Tuning a nanobody against a Haloarchaeobius ester cyclase

The target is an ester cyclase from Haloarchaeobius, possibly one domain of it: MATELRVGERSEHVAKKILARQAIQDVFVAGNLDRVDDLFTPDATLHLDCWGTGVTGRRALQRHVTRQHEIFSDCDVTVQSLVIDGDEAMAYCTMRGRHTGMLPVPGRGPFAPTGRIFQVPTVFRFRFDDDQIAEIWRLEDALGVGDQLGLDRRGPRDLVKSLAKTIREGFLRSGD

The starting nanobody, numbered sequentially like the target: EVQLVESGGGLVQAGGSLRLSCVASGITFKYKALAWYRQPPGNERDWVATIIRRLWDDADSVKGRFTVSRDNAKNTLYLQMNSLEPEDTATYYCWDQQNKIWGQGTLVTVSS

Backbone model:
């Protein structure tokens, strides 16, 4: 009885690790959209910031991922740590990509591909429901991306605001 | 009554292969996680592989040698074990996470 319960708790952690790691590696990084139906609930919500920017539903999520890969290629990730507690998980990651597509920046127009590589910290938070991901929060170092791509054409505050908004809203507008 | 019954264990020489099956009765396997665990003699049960729908992963100790799969029409979970090593000797159990039920186990012995 106690041994079976303890193993059951470990099995739930393994399942959540599989979901979180494969969502990051296969979907967000590799762009394998075939995985979406297995990984996410039908109404799964991706939150891109604290202000309500995001997408809801498997198709909207697939369009978001597609738009990311139209802008950035050669994507890679190192999952440095993954913590699971109850129905949630958090992953601290190092994300890498190359700027190979048009990057929309509201108020400044699109930036042409620079060919430059970025490497920044990214945090994912997941909430699970019934062996699938129901919610995803993604926090990226937008200032680091802008700096590494050489997009600093104005004062730092203006660039940070514009780049962060473009990353969030550009994906939503072009894909939704 | 819900039961899980493993089969396919036995004695095999190192380098050999076995295919384990876990058949459910009294329930229908669904999209929830199903797993294989193993208990070496004198040790605790260790995770081997988990499958969730079509997603799966396995322990580092068996990576590249074992494959987990399921056939929901036959209500069966499989573990294909290739390139077996003496360290793979254990009783193998299937686990249904939805119903939190173990099978009875099937013994695999890998000889040198």
């Amino acid at each position: 009885m106690a041994t079976e319960l303890r193993v059951g708790e470990r099995s739930e952690h393994v399942a959540k690790k599989i979901l979180a790691r494969q969502a990051i590696q296969d979907v967000f990084v590799a762009g394998n959209l075939d995985r979406v139906d297995d990984l996410f609930t039908p109404d799964a919500t991706l939150h891109l910031d604290c202000w309500g920017t995001g997408v809801t539903g498997r198709r909207a999520l697939q369009r978001h991922v597609t738009r990311q890969h139209e802008i950035f290629s050669d994507c890679d990730v190192t999952v440095q740590s993954l913590v699971i507690d109850g129905d949630e998980a958090m992953a601290y990651c190092t994300m890498r990509g190359r700027h190979t597509g048009m990057l929309p920046v509201p108020g400044r127009g699109p930036f042409a591909p620079t060919g430059r590589i970025f490497q920044v910290p990214t945090v994912f938070r997941f909430r699970f429901d019934d062996d699938q991901i129901a919610e995803i929060w993604r926090l990226e170092d937008a200032l680091g991306v802008g700096d590494q791509l050489g997009l600093d054409r104005r004062g730092p505050r203006d660039l940070v605001k514009s780049l962060a908004k473009t990353i969030r809203e550009g994906f939503l507008r072009s894909g939704d | 009554e819900v039961q899980l019954v493993e089969s396919g264990g036995g004695l095999v020489q190192a380098g050999g292969s076995l295919r384990l099956s876990c058949v459910a009765s009294g329930i229908t396997f669904k999209y929830k996680a199903l797993a294989w665990y193993r208990q070496p003699p004198g040790n605790e049960r260790d995770w081997v592989a988990t499958i969730i729908r079509r997603l799966w992963d396995d322990a580092d100790s068996v990576k590249g040698r074992f494959t987990v799969s399921r056939d929901n029409a036959k209500n069966t979970l499989y573990l294909q074990m290739n390139s077996l090593e003496p360290e793979d000797t254990a009783t193998y159990y299937c686990w249904d996470q939805q119903n939190k039920i173990w099978g009875q186990g099937t013994l695999v012995t890998v000889s040198s």

All structures and outcomes here are computed, and none has been tested in the laboratory.

1. What happens if the binder takes R to K at position 54, D to N at 57 and Q to R at 97? Prediction: it binds far worse than the starting design, which remains the reference. In CDR2, R54 originally forms a salt bridge with target D38, and D57 rests against target I18. In CDR3, Q97 hydrogen bonds to target S11 and the E12 backbone. The mutant cannot be placed reliably, so its contacts are unknown.

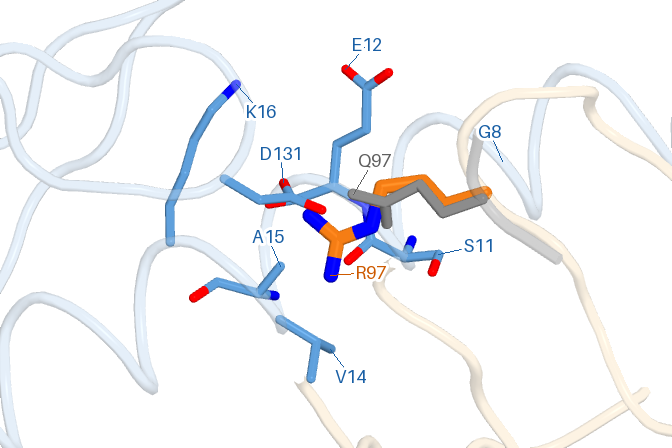
Q to R at binder position 97, overlaid on the reference pose near target S11, E12 and D131, with the old side chain gray, the new one orange and target residues blue. In every panel, a dashed line is a polar contact in that particular model; the text follows the consensus of the predictions, so the two can differ.

2. How does the reference respond to R to Y at 54, W to Q at 95 and Q to Y at 97? Prediction: binding is weaker. The pose shifts, and Y54 trades the salt bridge for hydrogen bonds to target Q22 and R35. Y97 bonds to target D131 instead of S11 and E12. Q95 only grazes target G8 and S11, which W95 covered, so losing that broad ring may contribute.

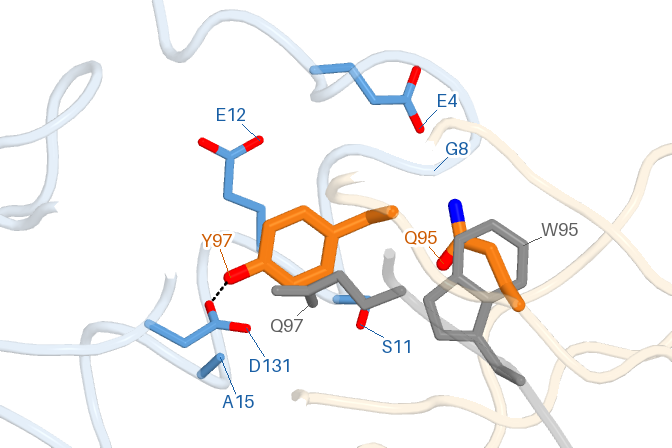
The edits to Q95 and Y97 beside target G8, S11, E12 and D131.

3. What about R to Y at 54 with D to E at 57 and Q to E at 97? Prediction: the modelled interaction gets weaker. In a shifted pose, Y54 finds no lasting partner, while E57 keeps the contact with target I18. E97 still bonds to the backbone of target E12 but brings like charges together, a possible cost that these combined edits cannot isolate.

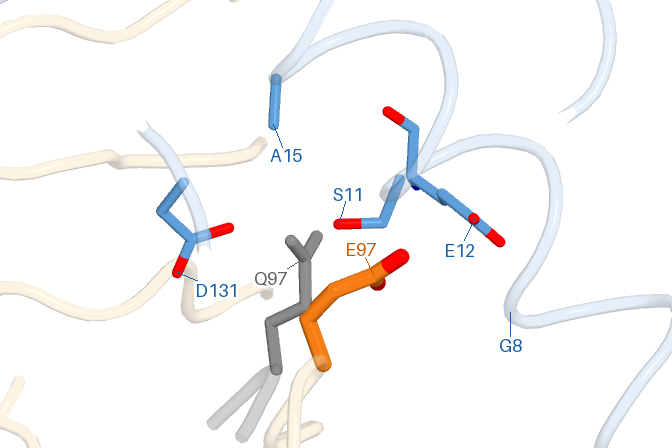
Q to E at 97 beside target S11 and E12.

4. Can CDR2 accept I to L at 52, R to P at 54 and L to I at 55? Prediction: binding is greatly diminished, with no dependable pose. In the reference, I52 nestles among target A15, I18, L19 and D131, and L55 meets target D38 and L39. Changed branching could spoil that fit, while proline removes a charge and constrains the backbone.

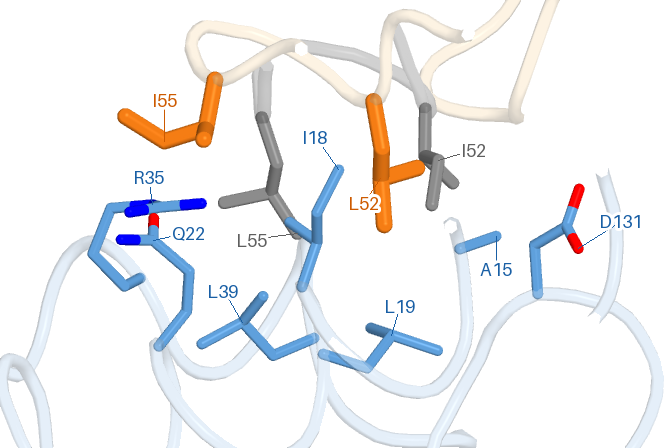
The edits to L52 and I55 near target I18, L19 and L39.

5. What does R to H at position 53 do alone? Prediction: it boosts binding, and this mutant becomes the reference. R53 simply leaned on target D38, whereas H53 also hydrogen bonds to its backbone. The binder shifts, giving up some CDR2 contacts while framework Y37 gains bonds to the target backbone at V7 and S11, and framework W47 reaches target R10. The benefit may come from this new seating more than from the histidine's own bond.

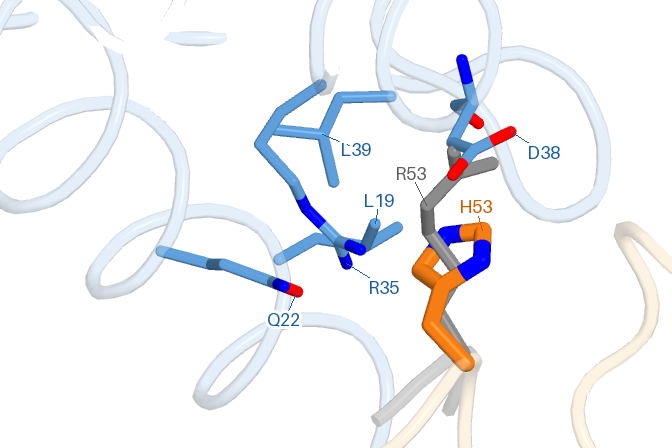
R to H at 53 beside target D38, with the earlier binder overlaid on the mutant's pose.

6. Where do A to I at 33, R to Y at 54 and Q to Y at 98 lead? Prediction: the mutant binds worse. I33 touches target A15 but lacks the backbone hydrogen bond that A33 made to target D131. Y98 loses glutamine's bond to target D130, and Y54, replacing an arginine near target R35, makes no stable contact. A looser hold on the target's D130–D131 loop is a plausible cause.

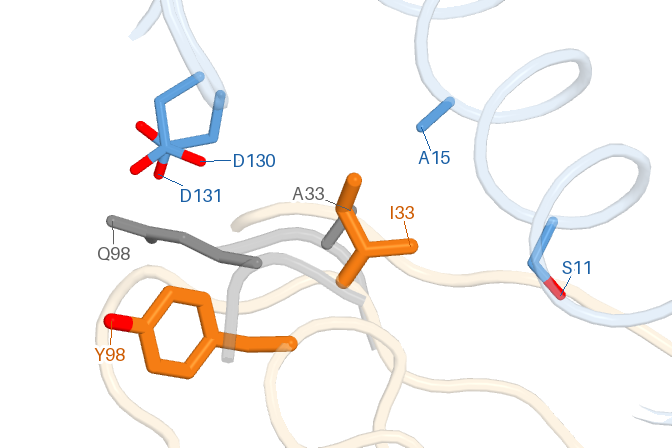
The edits to I33 and Y98 near target A15, D130 and D131.

7. How does CDR1 fare with Y to E at 31, K to Y at 32 and A to V at 35? Prediction: binding is much weaker, and the pose is uncertain. Previously Y31 lay against target D38, K32 brushed target D131 and A35 brushed target S11. Adding a negative charge and removing a positive one may suit this acidic surface poorly.

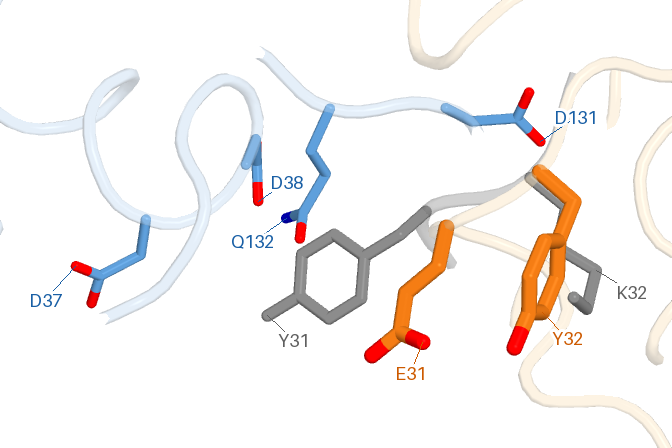
The edits to E31 and Y32, overlaid on the reference pose near target D38 and D131.

8. Would Y to F at 31, A to L at 35 and H to Q at 53 fit? Prediction: this mutant binds far worse and has no trustworthy placement. The edits alter Y31 and H53, both touching target D38, and enlarge a small residue beside target S11. Crowding at 35 is conceivable, but no contacts are available to confirm it.

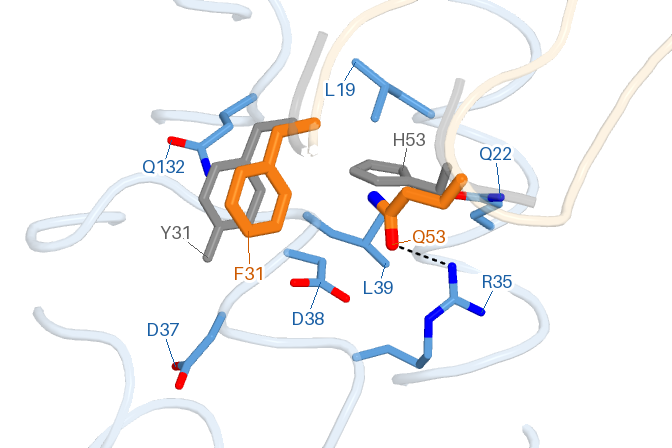
The edits to F31 and Q53 near target R35, D38 and L39.

9. What follows from Y to S at 31, A to M at 33 and I to L at 52? Prediction: the modelled interaction gets much weaker. S31 loses touch with target D38. M33 reaches target A15, I18 and L19 but gives up the backbone bond to D131, and L52 leaves target L19 and D131 for Q22, keeping I18. Methionine may be intruding on the hydrophobic patch that I52 occupied.

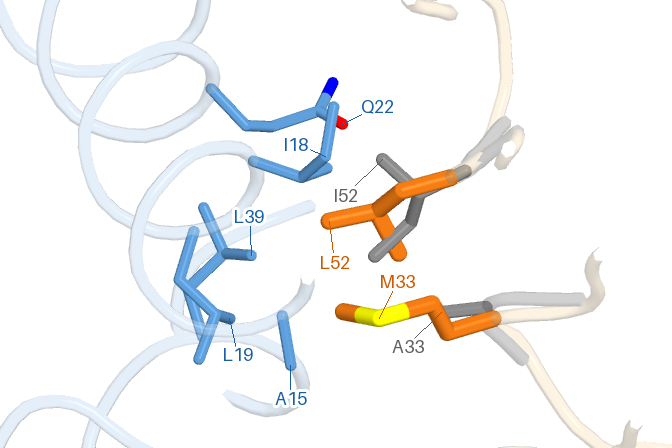
The edits to M33 and L52 near target A15, I18 and L19, with the earlier binder overlaid on the mutant's pose.

10. What if H returns to R at 53, alongside L to Y at 55 and Q to N at 97? Prediction: binding is stronger, and all three edits enter the reference. R53 keeps the bond to the backbone of target D38 and adds a salt bridge. Y55 retains leucine's contacts with target I18 and Q22 while hydrogen bonding to D26 and R35, as suits a ring with a polar tip. The shorter N97 drops the bonds to target E12 and D131 but engages both side chain and backbone of S11. Credit cannot be divided among them.

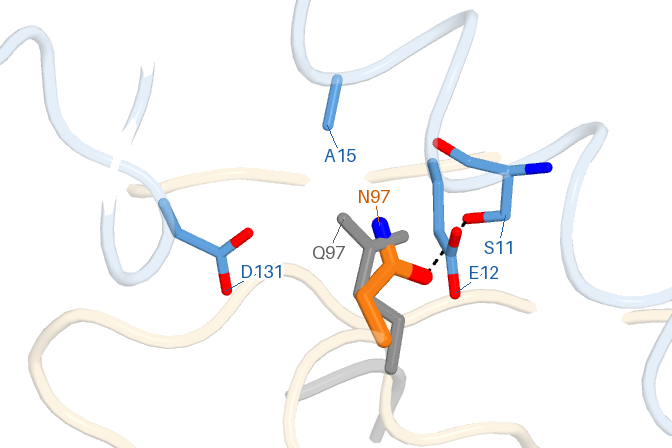
Q to N at 97 beside target S11, E12 and D131.

11. Do F to L at 29, K to R at 32 and L to T at 34 matter? Prediction: the mutant binds better and takes over as the reference. Positions 29 and 34 make no lasting target contact before or after, and R32 skims target D131 as lysine did. Binder R53 even loses its bond to the D38 backbone. The contacts do not explain the gain, though CDR1 might change shape.

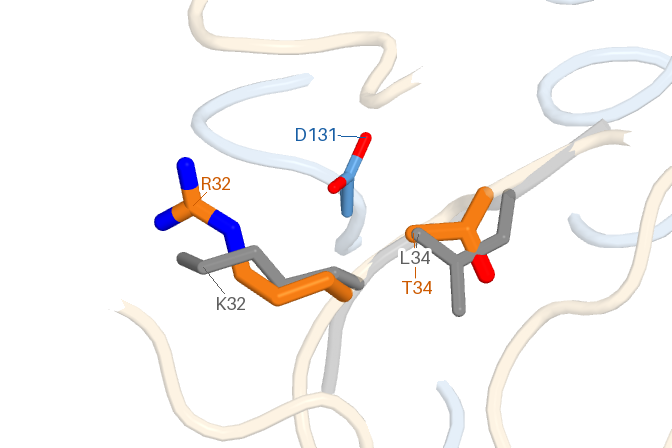
The edits to R32 and T34, shown with target D131.

12. What comes of A to Q at 33, R to D at 54 and N to Y at 97? Prediction: binding falls sharply, leaving no credible pose. In the reference, A33 bonds to target D131, R54 again pairs with target D38, and N97 holds target S11. Larger residues at 33 and 97 may crowd the interface, and D54 could repel D38.

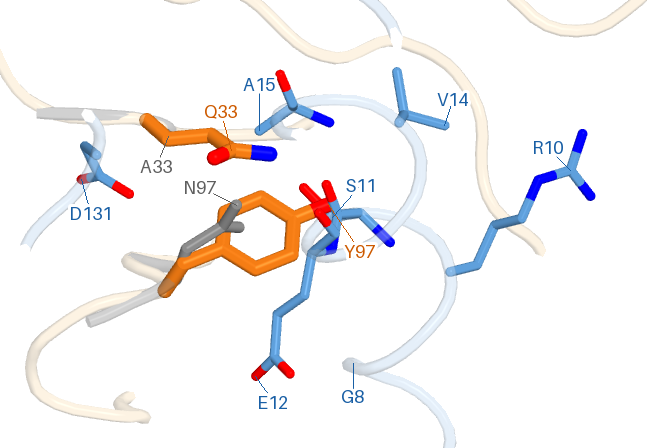
The edits to Q33 and Y97, overlaid on the reference pose near target S11, E12 and D131.

13. How do D to M at 57, W to T at 95 and Q to R at 98 compare? Prediction: together they bind far worse. M57 extends the contact with target I18 to V14 and K17. However, T95 no longer reaches target G8, R98 loses the bond to target D130, and binder Y37 lets go of target V7. These losses seem to outweigh methionine's added contact.

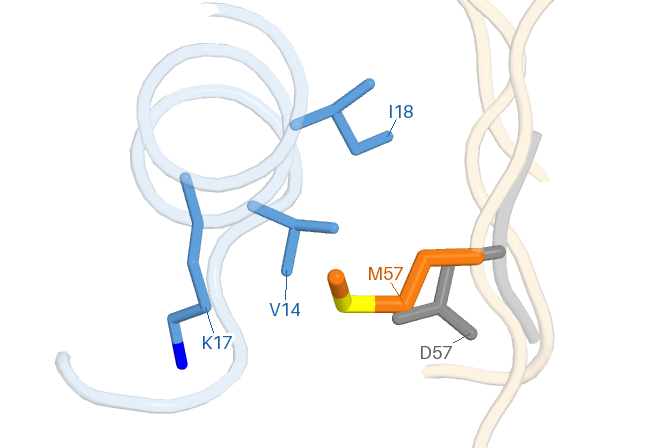
D to M at 57 beside target V14, K17 and I18.

14. What is the effect of I to Y at position 52 alone? Prediction: binding is far weaker. Tyrosine keeps the contacts with target I18, L19 and D131 and adds bonds to the D38 and D131 backbones, while binder Q98 loses its bond to target D130. The contacts hardly explain so large a drop, but the ring may be too bulky for this site.

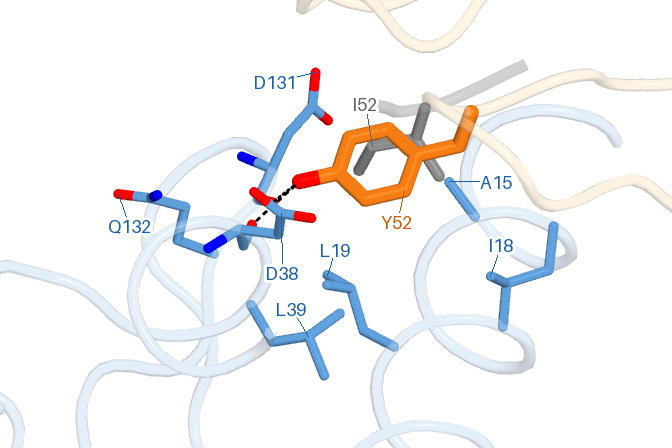
I to Y at 52 among target I18, L19, D38 and D131.

15. And I to V at 52, with D to E at 57 and N to D at 97? Prediction: binding is about unchanged, so the reference stays. V52 keeps target I18 and L19, exchanging D131 for A15. The longer E57 adds target V14 and a salt bridge to K17. D97 still bonds to target S11 but sits near the like charge of D131, so gains and costs may cancel.

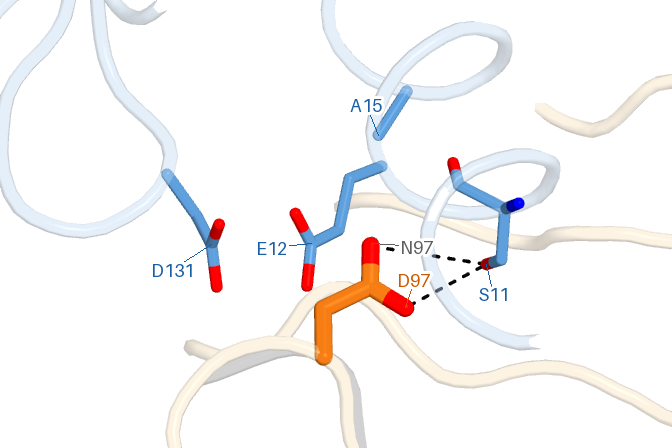
N to D at 97 beside target S11, E12 and D131.

16. What results from Y to W at 31, I to S at 52 and R to Q at 53? Prediction: this mutant binds much worse. W31 meets target D38, where tyrosine only skimmed D131, and Q53 spreads from target D38 onto L19, Q22 and L39. S52 loses target L19 and D131, and binder Y55 loses target I18 and D26. Serine may be too small and polar to replace isoleucine.

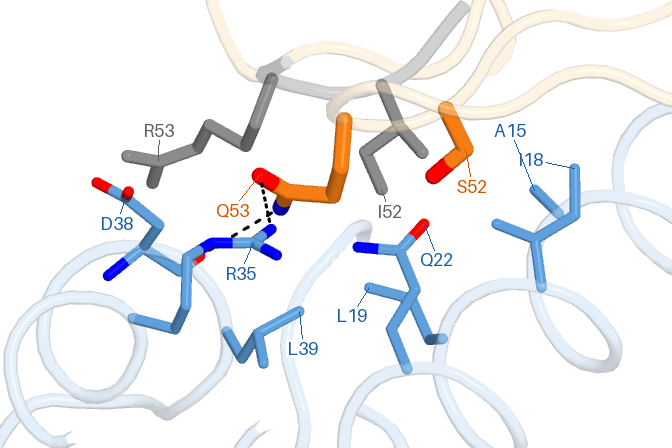
The edits to S52 and Q53 near target I18, L19 and D38.

17. What do Y to F at 31, A to G at 35 and D to E at 57 bring? Prediction: binding is diminished. F31 grazes target D131 as tyrosine did, E57 again adds target V14 and the K17 salt bridge, and G35 loses alanine's light contact with target S11. Glycine might loosen the fold, but the contacts give no clear explanation.

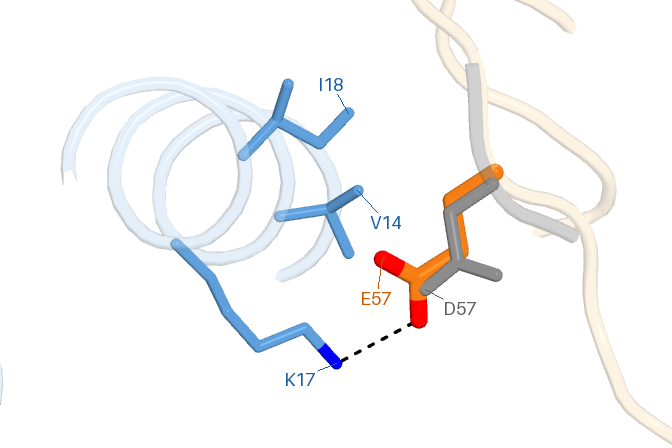
D to E at 57 beside target V14, K17 and I18.

The best design overall is mutant 11, predicted to bind far better than the start, with a confidently modelled interface. It carries L29, R32, T34, Y55 and N97, with arginine restored at 53: EVQLVESGGGLVQAGGSLRLSCVASGITLKYRATAWYRQPPGNERDWVATIIRRYWDDADSVKGRFTVSRDNAKNTLYLQMNSLEPEDTATYYCWDNQNKIWGQGTLVTVSS

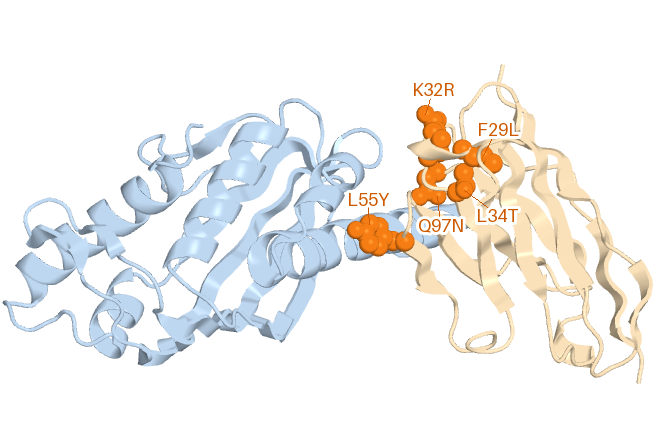
The final complex, with the target pale blue, the binder pale orange and side chains that differ from the start as orange spheres.

Along the target helix from V7 to Q22, the predictions favor the binder's aromatic Y37, W47, W95 and W102, with Y37, T50 and a short polar residue at 97 hydrogen bonding around target S11. Against target I18 and L19, they favor a compact, branched hydrophobic residue at binder position 52: isoleucine, or perhaps valine. Binder Y55 adds a ring whose hydroxyl can reach target D26 and R35.

At the target's acidic patches, the predictions favor binder arginines at 53 and 54 beside D38, a small A33 whose backbone bonds to D131, and Q98 facing D130. They argue most directly against tyrosine at 52. Enlarging 33, shrinking 95 and replacing A35, R54 or Q98 also look unfavorable, though these were only tried alongside other edits. Extra hydrogen bonds or salt bridges do not by themselves ensure stronger predicted binding.